Biochemist: The target is an ArsR family transcriptional regulator from Archaea, and the binder is a 68-residue minibinder.
Target sequence: MEMLVEVKGLRDETSLAILRETYEYPHSEEYLSRKLDIPLSSCRKKIKTLLSLGLLGEEMRVYNVKGECISFYRSKVRPQ
Starting binder: MNVEIIVHAFKEILDLGLEGFIAPINIIIEDEGIIIDLGKYRERLKKAKSIKEFLEELEKVLKEIANQ

Folding the sequences together gives this model.
């Protein structure tokens, strides 16, 4: 049941691509925006939705001395 | 701690042209709340003269931390 509900949320091709790109290694939003050739704002919205659905996780964060952060996301599910 | 994943993440930052992270990396936070603080290695990591040298030294530092 859990997998079927998550798959229905995967009809969006961009969301599926994000899950595919992050299954083996976590990636940042900027990497995904460039790799998938989508605006960063759109990429951020998709990532936020996938996080809320539990399909994507924030595996790691890197901070610098200014307190700025780059987050790396990884799919929690095997993509189609 | 997965050294390969962390080095890969830093390479990605550098490949994206975000060179501002070469010297100032203080904290890595995993989703489970595990914190790796590179602050005491900052001077060692700052000596690198190229991206390749930085990533090689970072890998050494992370392996040292993993063996503690």
């Amino acid at each position: 049941m859990e997998m079927l509900v998550e798959v229905k949320g995967l009809r969006d091709e961009t969301s599926l691509a994000i899950l595919r790109e992050t299954y083996e290694y976590p990636h940042s939003e900027e990497y995904l925006s460039r790799k998938l050739d989508i605006p960063l704002s759109s990429c951020r919205k998709k990532i936020k939705t996938l996080l809320s659905l539990g399909l994507l996780g924030e595996e790691m964060r890197v901070y610098n001395v200014k307190g700025e952060c780059i987050s790396f996301y990884r799919s929690k599910v095997r993509p189609q | 701690m997965n050294v390969e994943i962390i080095v890969h993440a830093f390479k990605e930052i550098l490949d994206l042209g975000l060179e501002g992270f070469i010297a100032p990396i203080n904290i890595i936070i995993e989703d489970e709340g595990i914190i790796i603080d590179l602050g005491k290695y900052r001077e060692r990591l700052k000596k690198a003269k190229s991206i390749k040298e930085f990533l090689e030294e970072l890998e050494k530092v992370l392996k040292e931390i993993a063996n503690q």
The structures and effects discussed here are all computed, and none has been tested in the laboratory. Step one replaces E4, on the binder's helix 1, with lysine and I27, in a loop, with leucine. Is predicted binding to the target preserved, improved or reduced following E4K+I27L?

Structural biologist: Preserved, according to the predictions, so the template stays as it was. E4 hydrogen-bonds to the target's Y25, and K4 finds no lasting partner. I27 pairs backbone to backbone with the target's Y63 and also packs against it, while L27 only grazes that residue. Since losing these contacts costs nothing visible, they probably contribute little to the modelled binding.

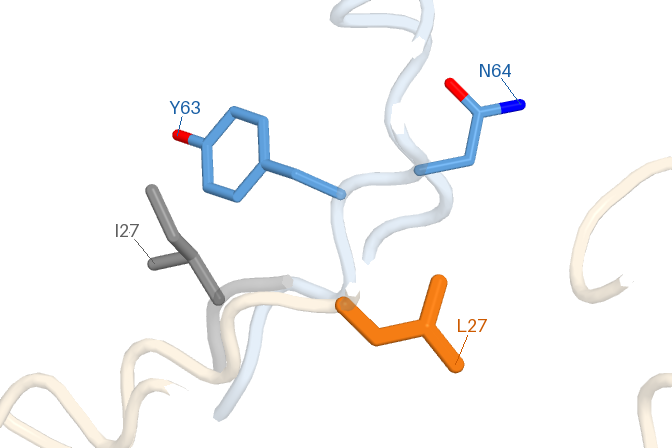
Close-up of I27L, the old binder laid onto the new pose, with the old side chain gray, the new one orange and the target's Y63 and N64 blue. Throughout, dashed lines are the polar contacts of just the one model drawn; some don't hold up in repeat predictions, and the text doesn't count them.

Biochemist: Next is a single replacement in the same loop, N26G. Is it predicted to be harmful or helpful to the complex?

Structural biologist: Neither; it comes out roughly neutral, and the template is unchanged. N26 packs against the target's V65, whereas G26, with no side chain, makes only slight contact with N64. Elsewhere, the backbone of the binder's F21 gains a hydrogen bond to N64, and D31 stops packing against E59. The side chain of N26 seems to be worth little here, perhaps because the new bond makes up for it.

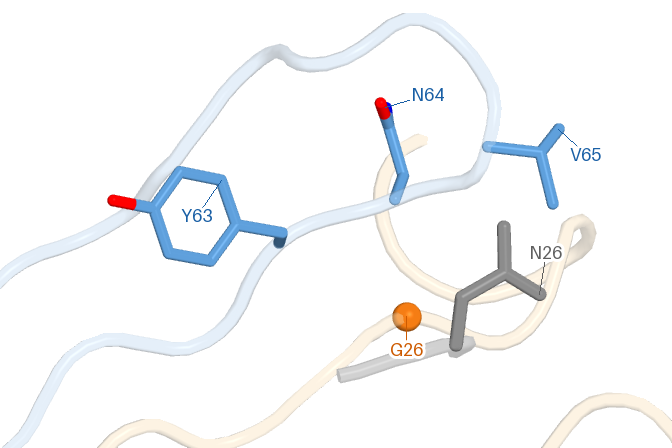
Close-up of N26G, with the target's Y63, N64 and V65.

Biochemist: Now two tyrosines go in together: P24Y in the loop and I29Y on strand 1. Assuming the P24Y+I29Y variant were built, would it be expected to beat the template?

Structural biologist: Probably not; it is predicted to fall far short, and the template stands. P24 pairs with and packs against the target's V65, and I29 pairs with R61 and packs on Y63. The variant gives no trustworthy binding pose, so there are no new contacts to compare. Tyrosine is bulkier than either original residue, which may be the trouble, but the pair can't be separated.

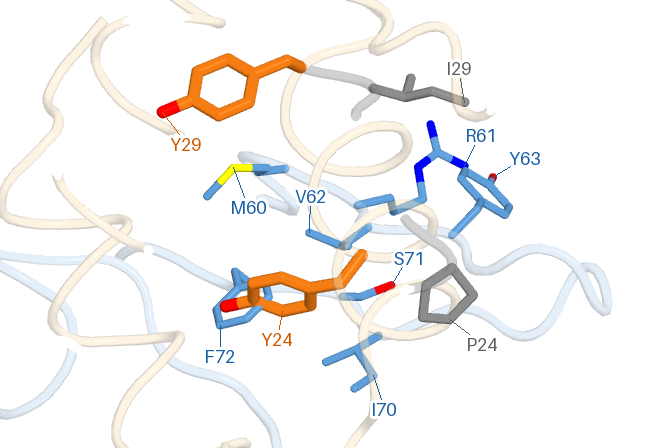
Close-up of P24Y and I29Y, the variant laid onto the earlier design's pose, with the target's M60, R61, V62, Y63, I70, S71 and F72.

Biochemist: Position 4 comes up again, this time as E4A, along with I28M on strand 1. Does E4A+I28M leave the binder with better or worse predicted binding than the template?

Structural biologist: Neither; predicted binding looks about equal, and the template is kept. A4 has no lasting contact, so the hydrogen bond from E4 to Y25 is lost, as it was with lysine. I28 packs against the target's M60, while M28 instead pairs through its backbone with R61. I27 and I29 lose their backbone pairing, and I29 its packing on Y63. Methionine is still hydrophobic, which may be why strand 1 can shift without a predicted penalty.

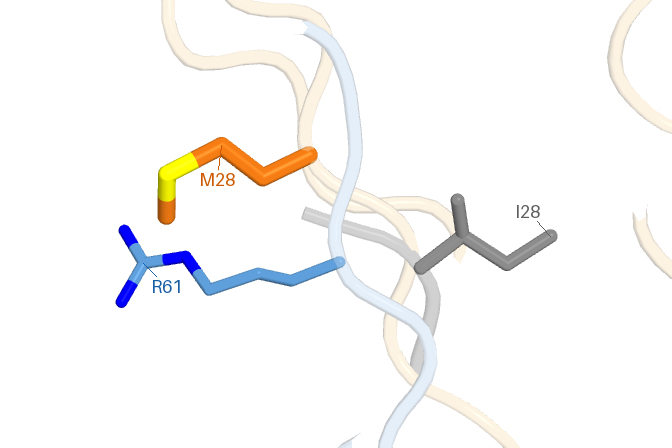
Close-up of I28M, the old binder laid onto the new pose, with the target's R61.

Biochemist: Two helix 1 isoleucines change next, I5Y+I13H. Is predicted binding preserved, improved or reduced?

Structural biologist: Reduced, and by a large margin, so the template remains. I5 packs on the target's Y25 and P26, and I13 sits against V62, I70 and F72. With both replaced, the model no longer settles on a credible pose. Histidine is more polar than isoleucine and is likely a poor match for that hydrophobic trio, though I5Y could be equally to blame.

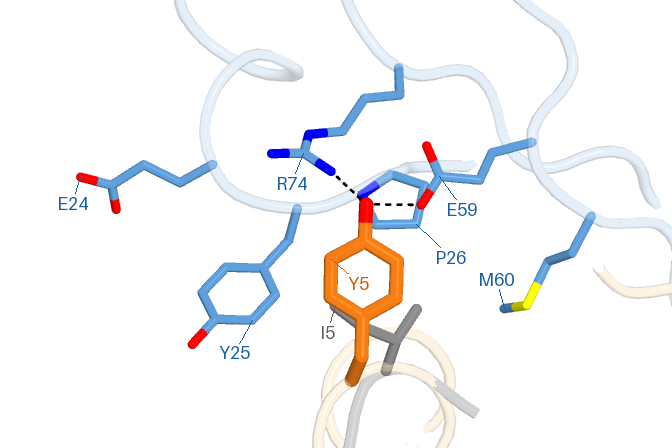
Close-up of I5Y, with the target's E24, Y25, P26, E59, M60 and R74.

Biochemist: On helix 2, F21A trims a large aromatic down to a methyl group. Harmful or helpful to the modelled complex?

Structural biologist: Neither; it is predicted to be roughly neutral, and the template holds. F21 packs across V62, Y63, N64 and I70, and A21 merely brushes N64. Strand 1 also loses the backbone pairing of I27 and I29, and the packing of I29 on Y63. In return, the binder's L18 now packs on the target's E30 and I70. That new hydrophobic contact may compensate for part of what the phenylalanine gave.

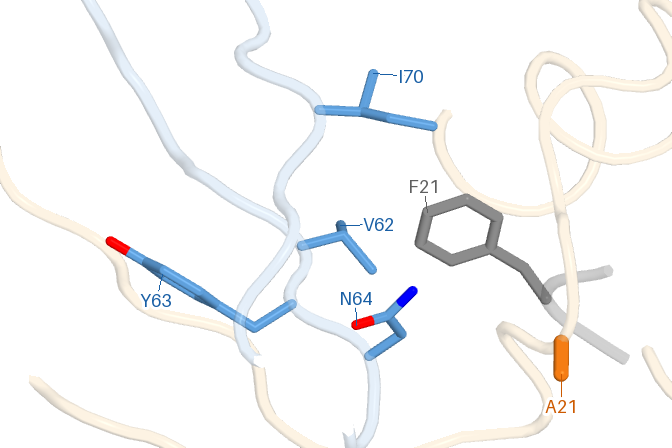
Close-up of F21A, with the target's V62, Y63, N64 and I70.

Biochemist: Back on helix 1, L16I swaps one hydrophobic residue for its isomer. If it were built, would it be expected to bind better than the template?

Structural biologist: Probably not; the two are predicted to be even, and the template doesn't change. L16 packs on the target's E30, Y31 and R34, and its backbone hydrogen-bonds to R34. I16 keeps all of that except the contact with Y31. On strand 1, I27 and I29 lose their backbone pairing and I28 moves from M60 to Y63, while the binder's E30 forms a salt bridge with the target's R61. Equal size and similar greasiness probably make this a mild swap.

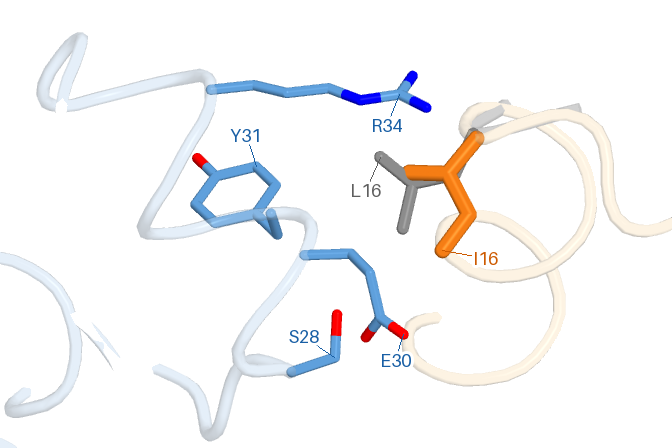
Close-up of L16I, with the target's S28, E30, Y31 and R34.

Biochemist: I5 gets another replacement, now I5R, joined by D31S on strand 1. Is I5R+D31S predicted to bind better or worse than the template?

Structural biologist: Better, and this pair becomes the new template. R5 still packs on the target's Y25 and P26, reaches R74 as well, and forms a salt bridge with E59, despite lying near the like charge of R74. S31 keeps the backbone pairing and packing that D31 had with E59, and the binder's I6 now packs on M60. Both replacements make the binder less negative near the acidic E59, which is a likely reason for the gain, but the credit can't be divided between them.

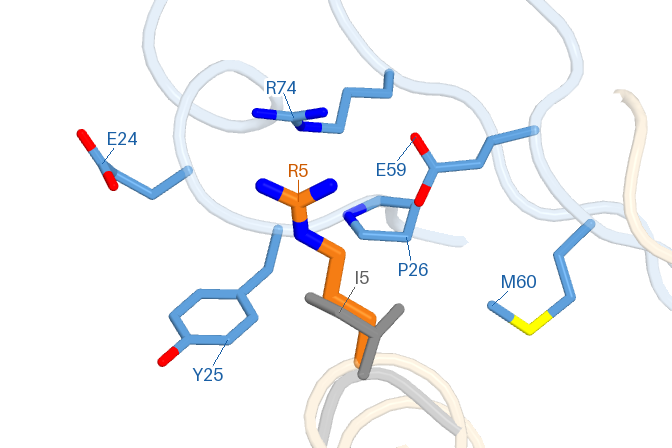
Close-up of I5R, with the target's E24, Y25, P26, E59, M60 and R74.

Biochemist: With that template, E12Q on helix 1 turns an acid into its neutral amide. Is predicted binding preserved, improved or reduced?

Structural biologist: Improved, and E12Q is carried forward. The E12 side chain hydrogen-bonds to the target's H27 and S28, including the backbone of S28. The Q12 side chain bonds to the backbone of P26 and S28 instead, and keeps the packing on H27, Y31 and F72. The binder's D15 also gains a hydrogen bond to Y31 and packs on it. As the only replacement, E12Q earns the credit; glutamine can hydrogen-bond without bringing a charge, which probably suits this spot.

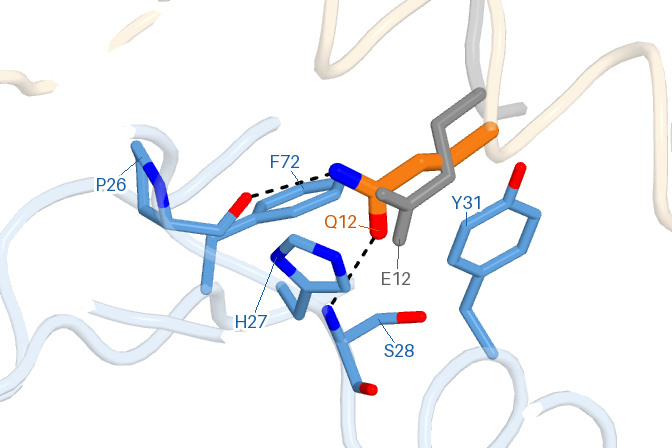
Close-up of E12Q, with the target's P26, H27, S28, Y31 and F72.

Biochemist: A9, one of the small residues on helix 1, is enlarged by A9L. Harmful or helpful, by the predictions?

Structural biologist: Harmful, and severely so; the template stays put. A9 packs neatly on the target's M60 and F72. For L9 the model offers no reliable pose, so its contacts can't be read. The likeliest explanation is size: leucine is hydrophobic too, but there may be no room for it so close to the target.

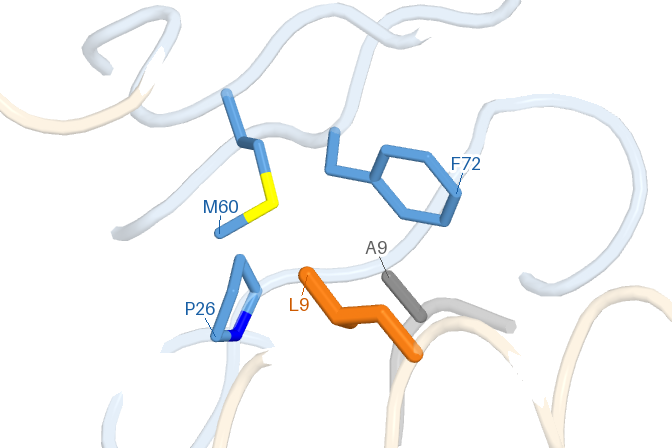
Close-up of A9L, with the target's P26, M60 and F72.

Biochemist: Position 31 is revisited with S31I, paired with K63E, far along on helix 4. Would S31I+K63E be expected to beat the template?

Structural biologist: Most likely, yes, and it becomes the template. S31 touches the target's E59 and M60 only lightly, while I31 packs firmly on M60, and the neighbouring I29 now packs on V62. Position 63 has no lasting contact with the target before or after. A hydrophobic side chain against M60 is a plausible source of the gain, but the contacts are silent on K63E, so its share remains open.

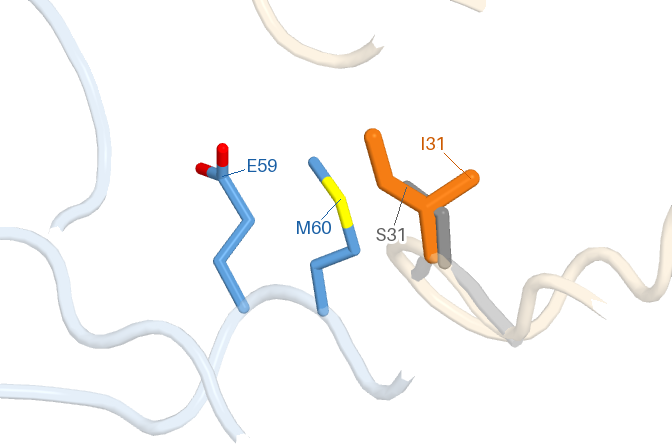
Close-up of S31I, with the target's E59 and M60.

Biochemist: On strand 2, I35T makes a hydrophobic residue polar. Does it leave predicted binding better or worse than the template's?

Structural biologist: Neither; it looks about equal, and the template is retained. Neither I35 nor T35 has a lasting contact with the target. The one difference is that the binder's E30 now packs on the target's Y63. A residue away from the interface probably has little direct say in binding.

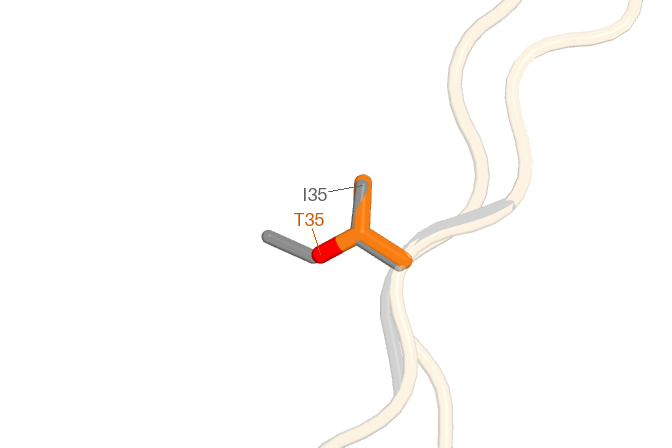
Close-up of I35T, with no target residue near enough to be drawn.

Biochemist: F21 changes again, to asparagine, together with E32Q in the loop after strand 1. Is predicted binding preserved, improved or reduced following F21N+E32Q?

Structural biologist: Reduced, by a wide margin, and the template stands. In this template F21 packs on V62, Y63, N64, E68, C69 and I70, and its backbone hydrogen-bonds to N64. N21 has no lasting contact at all. Q32 keeps the backbone pairing and packing with the target's E59 and removes a like charge beside it. Nearby, R5 no longer packs on R74, and Q12 trades its bond to the P26 backbone for one to H27. Losing the broad hydrophobic contact of F21 is the likelier cause, yet F21A was neutral in an earlier template, and E32Q was never tried alone.

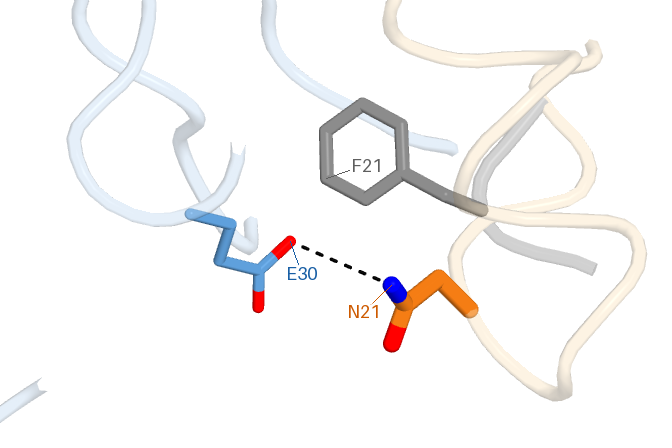
Close-up of F21N, the old binder laid onto the new pose, with the target's E30.

Biochemist: Position 12 goes back to glutamate, with I13L beside it. Is Q12E+I13L harmful or helpful to the modelled complex?

Structural biologist: Harmful, and strongly so; the template is unchanged. E12 bonds to H27 and S28 again and gives up the P26 backbone, though it packs on the same residues as Q12. L13 packs on I70 and F72 just as I13 does. Farther off, R5 loses its hydrogen bond to the backbone of E24 and its packing on R74, and D15 loses its bond to Y31. The restored negative charge is the natural suspect, but this pair alone can't prove it.

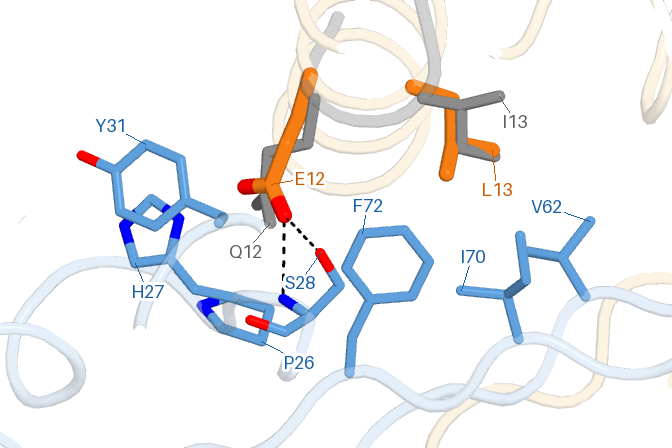
Close-up of Q12E and I13L, with the target's P26, H27, S28, Y31, V62, I70 and F72.

Biochemist: Another pair on helix 1 is A9F+L16Q. Would this variant be expected to beat the template?

Structural biologist: Probably not; it is predicted to fall far short, and the template remains. A9 packs on M60 and F72, and L16 on E30, Y31 and R34, but the variant yields no dependable pose to compare. Phenylalanine is larger still than the leucine that fails at position 9, so crowding is a reasonable guess. Whether L16Q adds to the damage can't be told.

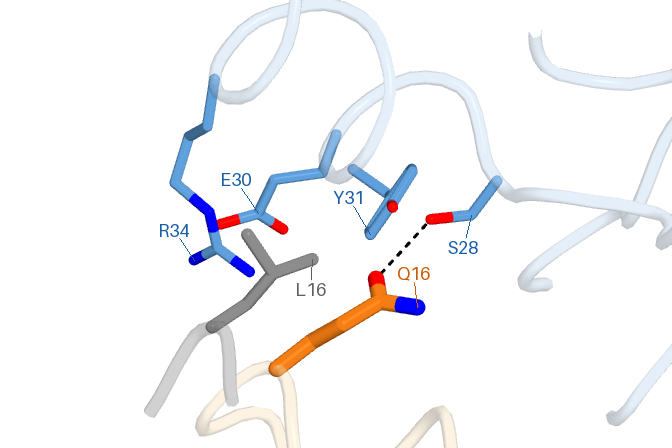
Close-up of L16Q, with the target's S28, E30, Y31 and R34.

Biochemist: Now Q12E is tried by itself. Better or worse predicted binding than the template?

Structural biologist: Worse, by a large margin, so the template keeps Q12. The contacts shift as they did alongside I13L: the bond to the P26 backbone goes, those to H27 and S28 return, and R5 and D15 lose the same partners. The backbone of L16 does gain a bond to R34. This isolates position 12 and agrees with the gain from E12Q. An unwelcome negative charge is the simplest inference, although the contacts don't fully account for so large a drop.

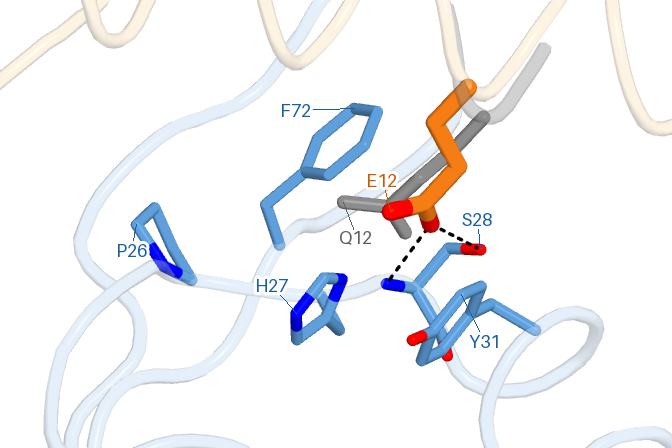
Close-up of Q12E, with the target's P26, H27, S28, Y31 and F72.

Biochemist: Q12E also appears with N26G. Is predicted binding preserved, improved or reduced following Q12E+N26G?

Structural biologist: Reduced, again heavily, and the template is kept. E12 shows the same exchange of contacts as before. N26 pairs with V65 through its backbone and packs on it, while G26 only skims Y63, N64 and V65. Q12E alone is enough to explain the fall, and N26G was neutral in the starting design, so nothing here shows that the glycine does harm.

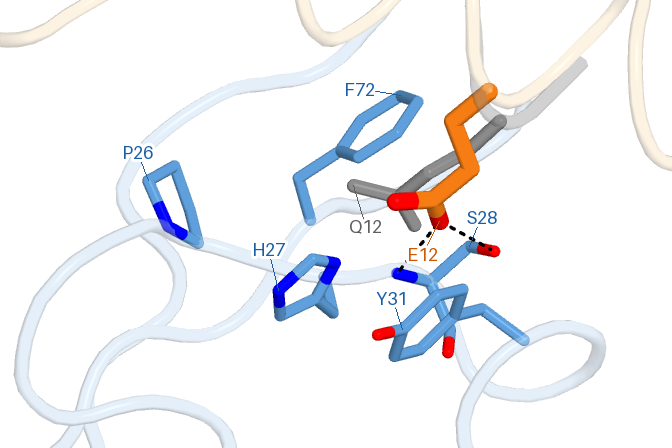
Close-up of Q12E, with the target's P26, H27, S28, Y31 and F72.

Biochemist: Which design is the best overall, then?

Structural biologist: The one that became the template with S31I+K63E. Relative to the start it carries I5R, E12Q, D31I and K63E, and its predicted binding is far better.
Best design: MNVERIVHAFKQILDLGLEGFIAPINIIIEIEGIIIDLGKYRERLKKAKSIKEFLEELEKVLEEIANQ

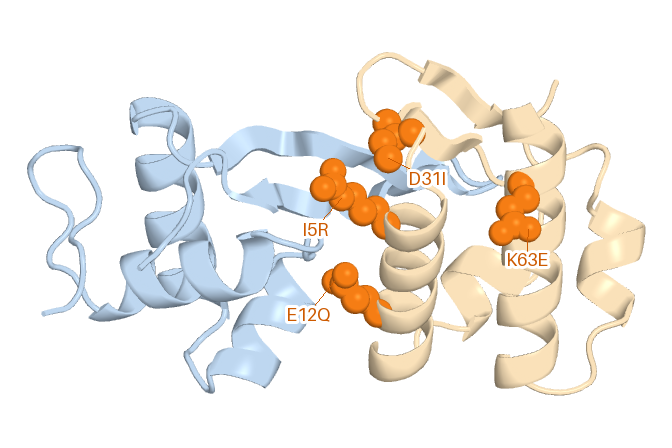
The whole final complex, target pale blue and binder pale orange, with the side chains that differ from the start as orange spheres.

Biochemist: So what does this target want from a binder?

Structural biologist: The predictions favor a helix 1 that is hydrophobic but carefully fitted. Position 12 gives the clearest lesson: a neutral glutamine that reaches the backbone of P26 and S28 is preferred, and glutamate is best avoided. Position 9 should stay small against M60 and F72, since leucine fails alone and phenylalanine fails in a pair. Position 16 accepts leucine or isoleucine beside E30, Y31 and R34. Position 13 faces I70 and F72 and probably wants a hydrophobic residue, though histidine was tested only in a pair.

At the edge, arginine at position 5 can meet E59, and isoleucine at position 31 can cover M60; both arrived with partners, so their individual worth is uncertain. F21 offers broad contact with the strands: alanine was tolerated early on, but asparagine belonged to a pair that did badly. Positions 4, 26, 27 and 28 look forgiving of the changes tried. Tyrosine at 24 and 29 together is best avoided, with no verdict on either alone.